# Fitting a nanobody to a bacterial YCII-related protein

A phenylalanine on a helix marks this site on the target, a bacterial YCII-related domain-containing protein. The site also takes in a glycine-proline loop and an arginine on a strand. The binder is a 117-residue nanobody, numbered sequentially rather than by an antibody scheme. Every structure here, and every gain, loss or tie, is computed rather than measured.

Target sequence: MSDVTHYLYKIQPSRPEMLTHGPTPKEAEIVSQHFAYLKQLTEQGVVILAGRTLNTDESSFGIVILQADSETTARQVMNHDPAVKHEVMHAELFPYRIALMAQNDGP

Starting nanobody: EVQLVESGGGLVQTGGSLRLSCTASGSNTNFYWMGWYRQVPGTQYELVAGILSDGSTNYEDSVKGRFTISRDNAKNTLYLQMNSLKPEDTGMYYCAGYNLPFNQVSWGQGTQVTVSS

Backbone model:
């Protein structure tokens, strides 16, 4: 049928206290690697958008919206995220449709 | 970007006191969480104390009652008051800040604390 070209993964801390009490040293290292991974993929155009909710209770979450030509490729991107790989965060992948997006991005 | 710069380390005798400071500069200095880590040579880093933007604090058990973390949001400065210092408090002390909008932890370069017996 229609080819799916976008995927979303929802990501949350495996330990909620990382947000309420601060990261452990290992968590801090991996969180920094996670940000660098997403920054690189965003610069490459693989990641369209990465962000997070600003609340700190257990309902908080991040999302990563990415382009991939298959679910297999999208899952590899998700599983290679350092936060997912080292289990500092857990993630779930969904096929995704960008229905609307604002175009005002300035110079 | 944000820079964290620590100061206030030094050499002190057992039972003495030091006050560490960490000043944040640059953009996005409104950290949700800030904290102090330390590393004793040859060991892993450990979290010494942390403070949330609402003022809530947490401490490692071995420093409770001796160390006090605080922040001055107007000066973008984090403090660690260290009293009743012991030789086992010797180490490199690092300031860290969690920048929630960017999901990033920023680190300072460290300041040495040495407690002589």
């Amino acid at each position: 049928m229609s080819d799916v070209t976008h995927y979303l993964y929802k990501i949350q801390p495996s330990r909620p206290e990382m947000l309420t009490h601060g990261p452990t040293p290992k968590e801090a290292e991996i969180v920094s690697q996670h940000f660098a991974y997403l920054k690189q993929l965003t610069e490459q155009g693989v990641v369209i958008l990465a962000g997070r909710t600003l609340n700190t209770d257990e309902s908080s979450f991040g999302i990563v919206i990415l382009q991939a030509d298959s679910e297999t490729t999208a899952r590899q991107v998700m599983n290679h995220d350092p936060a997912v790989k080292h289990e500092v965060m857990h993630a779930e992948l969904f096929p995704y449709r960008i229905a609307l997006m604002a175009q005002n991005d300035g110079p | 970007e944000v820079q964290l710069v620590e100061s206030g380390g030094g050499l002190v005798q057992t039972g003495g006191s030091l006050r560490l400071s960490c000043t944040a500069s640059g953009s996005n200095t409104n950290f949700y969480w800030m904290g102090w880590y330390r590393q004793v040579p040859g060991t892993q880093y450990e979290l010494v104390a942390g403070i949330l933007s609402d003022g809530s604090t947490n401490y490692e058990d071995s420093v409770k009652g001796r160390f006090t973390i605080s922040r001055d949001n107007a000066k973008n400065t984090l403090y660690l008051q260290m009293n009743s210092l012991k030789p086992e408090d010797t180490g490199m002390y690092y300031c860290a800040g969690y920048n929630l909008p960017f999901n990033q932890v920023s680190w300072g370069q460290g300041t040495q604390v040495t407690v002589s017996s």

The nanobody's CDR1 loop hydrogen-bonds to the target backbone at L19 and H21, while CDR3 reaches the target's F35 and R52. Each variant is built on the current lead, initially this starting design, and compared with it. Substitutions are always in the nanobody.

## N58D+L100S

N58 in CDR2 grazes target H21, and L100 in CDR3 rests against target R52. After N58D+L100S, how well does the nanobody bind?

Probably far less well than before. No reliable bound arrangement emerges. Serine may be too small and polar to cover the arginine's hydrocarbon stem, though either substitution could be responsible.

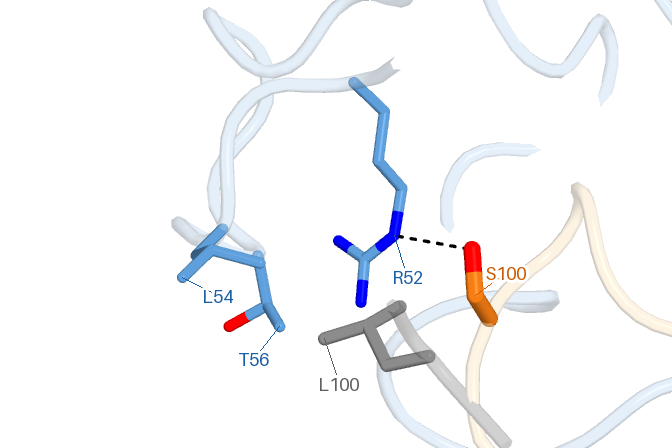
L100S, with the old side chain in gray, the new one in orange, and target R52, L54 and T56 in blue. The close-ups each come from a single predicted structure, whose polar contacts are dashed; the discussion ignores those that don't recur across predictions.

## Y98K+F102L

In CDR3, Y98 lies against target L19 and F102 against target F35. Imagine a version differing only by Y98K+F102L: how would its affinity compare?

Its predicted affinity is much lower, and it cannot be placed on the target with confidence. A charged lysine beside a nonpolar leucine is a plausible cause, but this pair does not separate the two changes.

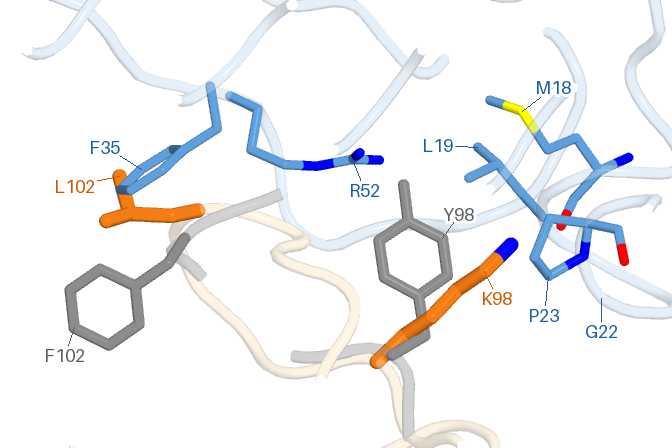
Y98K+F102L laid onto the earlier design's pose, with target M18, L19, P23 and F35.

## Q104N

Q104 in CDR3 also leans on target F35. Is the Q104N variant predicted to be the better binder?

No, the two come out comparable, so the starting design stays. Asparagine keeps the amide and still reaches target F35, suggesting that glutamine's extra carbon adds little.

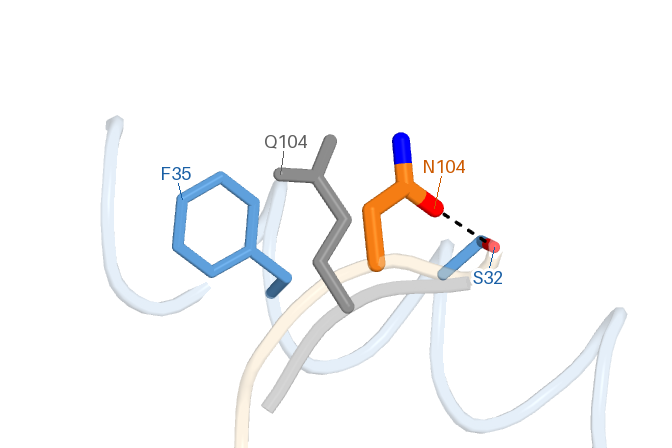
Q104N beside target S32 and F35.

## T57A

T57 in CDR2 makes no lasting contact with the target. How does T57A alter recognition?

Predicted recognition improves, and this variant becomes the current lead. Alanine has no steady partner on the target either, so the contacts do not explain the gain.

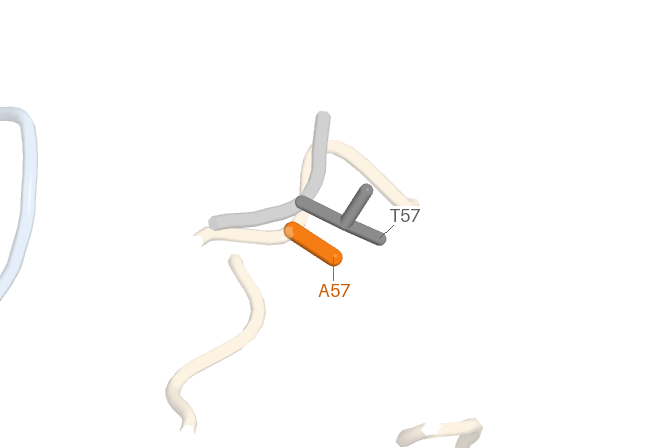
T57A, with no target residue near enough to draw.

## Y32H+F102L

Y32 in CDR1 hydrogen-bonds to the backbone of target L19 and presses against target L19 and T56, while F102 meets target F35. Is binding lost or gained with Y32H+F102L?

The prediction is a gain, and both substitutions are carried forward. H32 keeps the hydrogen bond without the tyrosine's packing, L102 still meets target F35, and L100 now reaches target L54. The smaller side chains may let the loops settle better, though neither can take sole credit. Since F102L is tolerated here, Y98K looks the likelier cause of the earlier drop.

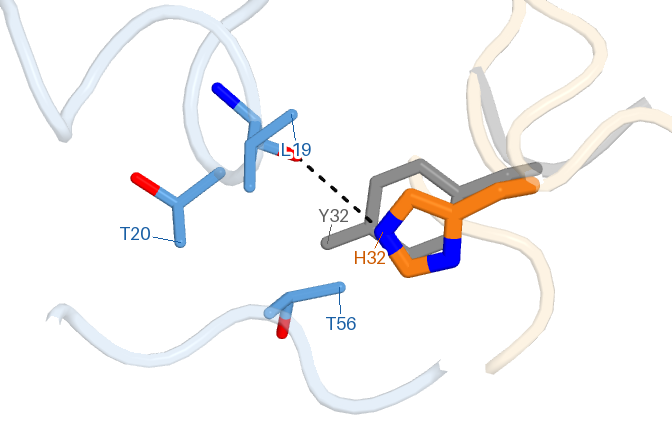
Y32H with target L19, T20 and T56.

## W33Y+N58F

W33 in CDR1 covers target H21, G22 and P23 and hydrogen-bonds to that histidine's backbone. N58 sits against the same histidine. How well does the nanobody bind after W33Y+N58F?

Probably less well than the current lead. F58 touches target H21, but Y33 covers only target G22 and P23 and lacks the hydrogen bond. CDR3 gives up some packing with target V31, F35 and L54, although nanobody E1 gains a salt bridge to target K39. Tyrosine's single ring may span this loop less well than tryptophan's two, with F58 possibly adding to the cost.

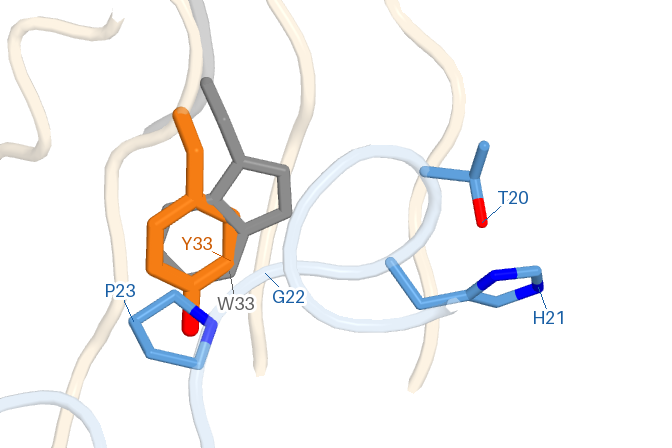
W33Y beside target H21, G22 and P23.

## W33Q+P101K

W33 spans that same target loop, and P101 in CDR3 touches target L54. Picture the current lead with W33Q+P101K: where would its affinity stand?

Far lower, by the prediction. K101 still touches target L54, but Q33 retains only target G22. New framework contacts with target P25 and E29 accompany losses at target H21 and V31. Both replacements of W33 shrink its footprint, hinting that a broad ring matters, although a lysine near target R52 could also be unfavorable.

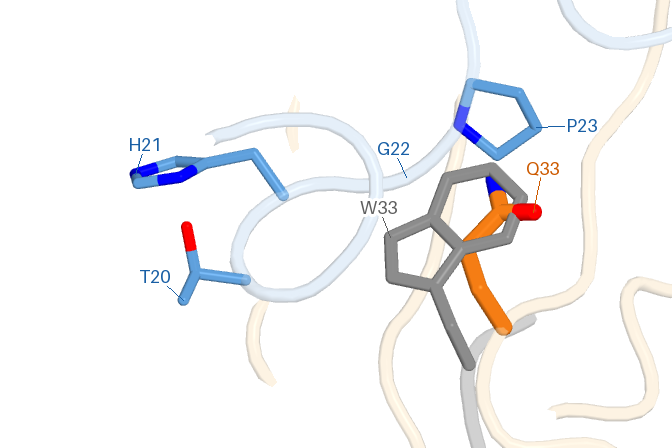
W33Q with the target stretch from T20 to P23.

## N58D+V105I

N58 contacts target H21. V105 in CDR3 sits on target A28, and its backbone hydrogen-bonds to target S32. Is N58D+V105I expected to make the better binder?

No, it is predicted to be worse. I105 keeps both interactions and also touches target V31, while D58 only brushes target H21. Isoleucine may crowd the helix, but the contacts give no clear explanation.

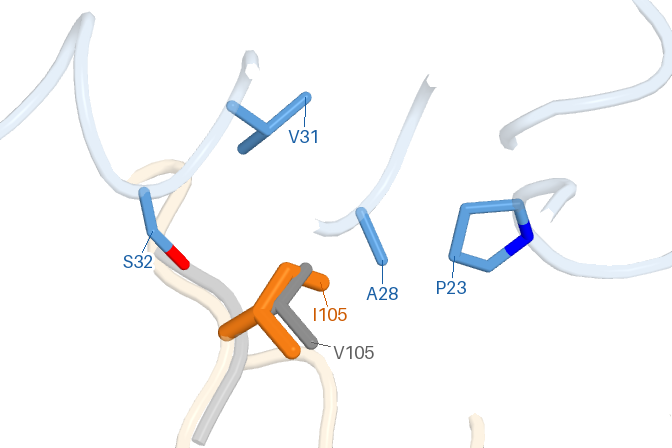
V105I with target A28, V31 and S32.

## H32Y+P101A

H32 bonds to the backbone of target L19, and P101 rests on target L54. What does H32Y+P101A do to recognition?

Modelled recognition worsens. Y32 keeps the bond and regains its packing with target L19 and T56, yet A101 only skims target R52 and L54, and Y98 loses touch with target P23 and V31. Either change might shift how CDR3 sits.

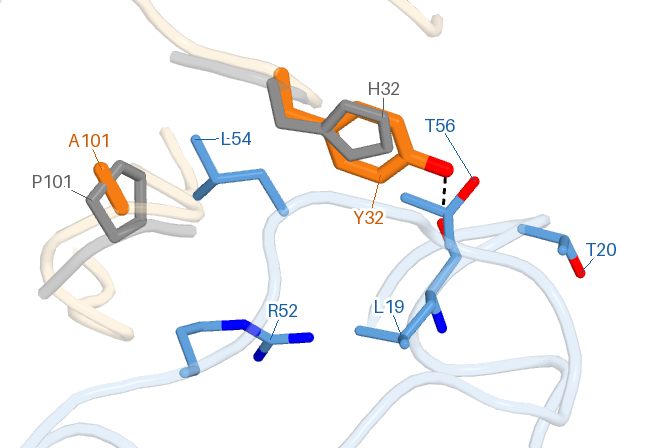
H32Y+P101A with target L19, R52, L54 and T56.

## P101A+Q104N

P101 lies against target L54, and Q104 against target F35. Does binding fall or rise with P101A+Q104N?

It is predicted to rise, and both substitutions join the current lead. A101 has only glancing contact with target R52 and L54, N104 stays on target F35, and nanobody N103 gains packing against target R52. Removing proline's backbone constraint may let CDR3 adjust, perhaps helped by Q104N, which is neutral alone in the starting design. This also casts suspicion on H32Y in the previous variant.

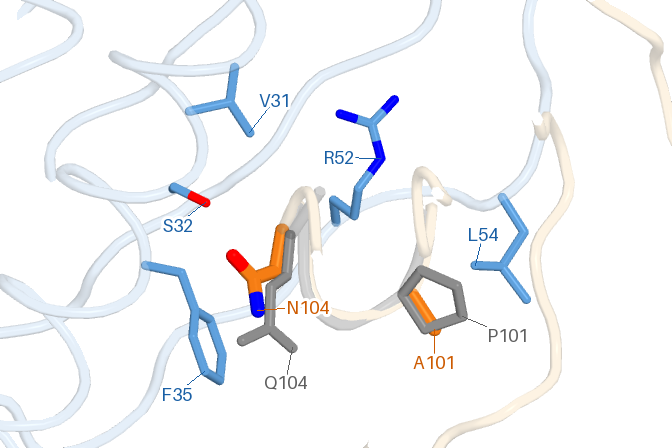
P101A+Q104N with target S32, F35, R52 and L54.

## L52H+S106N

L52 in CDR2 lightly brushes target L19 and T20, while S106 in CDR3 has no stable target contact. With L52H+S106N in place, how well does the nanobody bind?

Probably less well than before. H52 meets target T20 and hydrogen-bonds to target T56, and W33 and N58 gain bonds to the backbone of target H21. N106 remains unengaged, and V105 loses target V31. Polar groups must shed water to pair up, which may be why the added hydrogen bonds bring no net benefit.

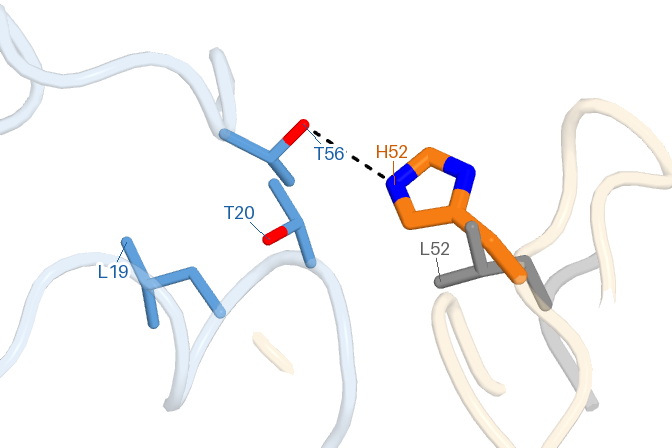
L52H beside target L19, T20 and T56.

## Y98V+L102P

Y98 now nestles among target M18, L19, P23 and V31, and L102 touches target F35. Suppose only Y98V+L102P is changed: how would affinity compare?

Computed affinity is far lower. V98 reaches only target P23, while P102 still meets target F35. Valine probably leaves much of the nonpolar patch uncovered, and proline may also strain the loop.

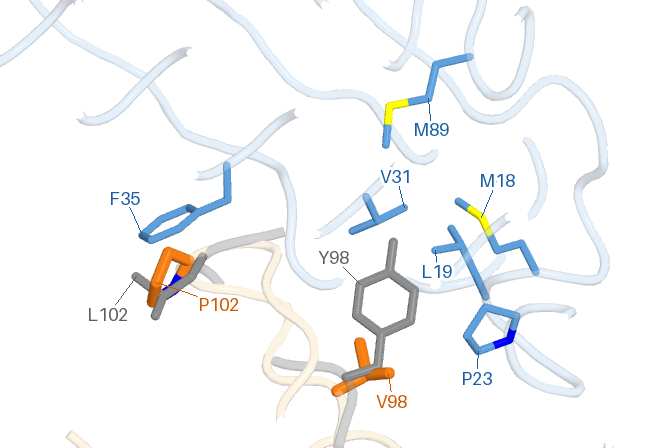
Y98V+L102P with target M18, L19, P23, V31 and F35.

## Y98W+A101P

Y98 covers that nonpolar patch, and A101 sits at the fringe of target R52 and L54. Is Y98W+A101P predicted to outdo the current lead?

No, it is predicted to be much worse. W98 touches the same target residues as tyrosine, P101 regains target L54, and N104 adds a hydrogen bond to target S32, so the contacts do not account for the drop. Tryptophan may be too bulky, and proline may stiffen CDR3 again.

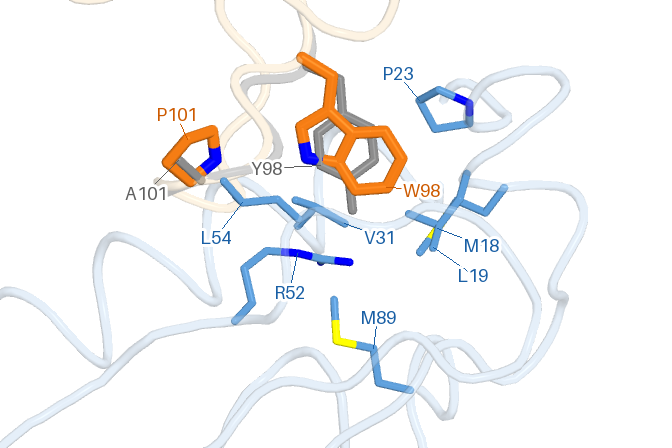
Y98W+A101P with target M18, L19, P23, V31 and L54.

## L100A+N104S

L100 lies across target R52 and L54, with a hydrogen bond from its backbone to the arginine. N104 contacts target F35. How does L100A+N104S affect recognition?

Predicted recognition worsens sharply, leaving no dependable pose. Both variants that shorten L100 end this way, suggesting that its nonpolar bulk matters, although each carries a second substitution.

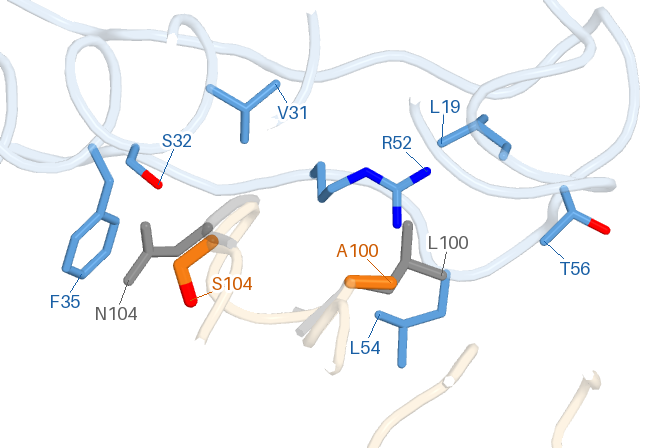
L100A+N104S with target F35, R52 and L54.

## S53K+N58D

In CDR2, S53 has no persistent target contact, and N58 now just grazes target T20 and H21. Is binding lost or gained with S53K+N58D?

A gain is predicted, and this variant becomes the current lead. K53 finds no steady partner, D58 hardly reaches target H21, and Y98 loses target V31, so the contacts leave the gain unexplained. N58D also appears in two losing variants, which points toward K53 or the pairing without proving either.

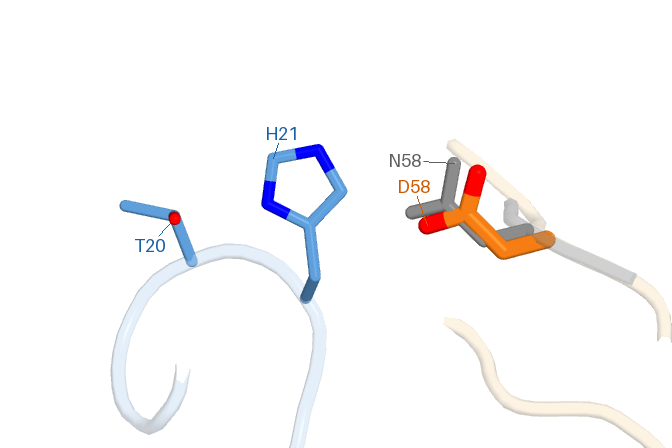
N58D near target T20 and H21.

## L102I

L102 rests against target F35. After L102I, how well does the nanobody bind?

Probably less well, so leucine stays. I102 still touches target F35. The two side chains are alike in size and nonpolar character, so isoleucine's branch next to the backbone probably suits this loop less well.

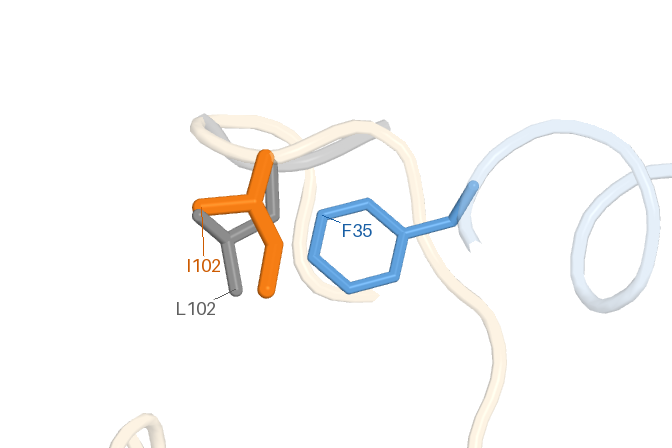
L102I beside target F35.

## The resulting design and what the target favors

The best design overall is Y32H+S53K+T57A+N58D+P101A+F102L+Q104N, predicted to bind far better than the start and modelled with a confident interface.

Final nanobody: EVQLVESGGGLVQTGGSLRLSCTASGSNTNFHWMGWYRQVPGTQYELVAGILKDGSADYEDSVKGRFTISRDNAKNTLYLQMNSLKPEDTGMYYCAGYNLALNNVSWGQGTQVTVSS

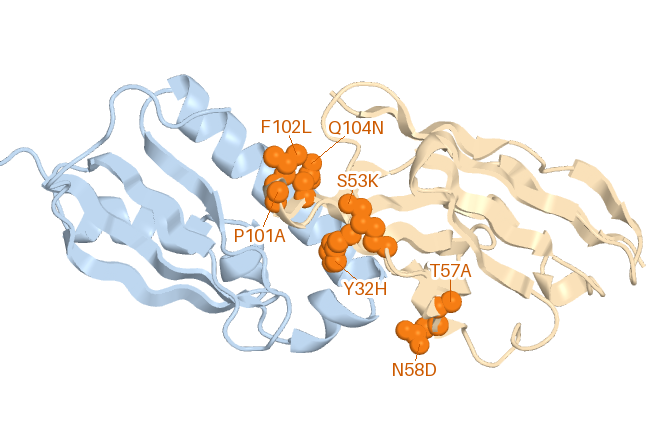
The final complex, with the target in pale blue, the nanobody in pale orange, and side chains that differ from the start as orange spheres.

The predictions favor two well-sized aromatics on the nanobody: W33 across target H21, G22 and P23, and Y98 against target M18, L19 and P23. They favor leucine at 100 over target R52 and L54, and leucine rather than isoleucine at 102 against target F35. The preferred combination also has H32 bonded to the backbone of target L19, a small alanine at 101, and an amide at 104 beside target F35.

Around this core, nanobody N103 hydrogen-bonds to target H34, and V105 fits against target A28 and V31 while its backbone bonds to target S32. The framework contributes too, with Y37 and Y45 on target P25, W107 on target A28, and E1 paired with target K39.

Most of the evidence comes from paired substitutions, but the predictions argue against replacing W33, shortening L100, or putting a charged, smaller or larger residue at 98. Extra contacts alone do not ensure better predicted binding, and CDR2 positions with little or no target contact can still improve it.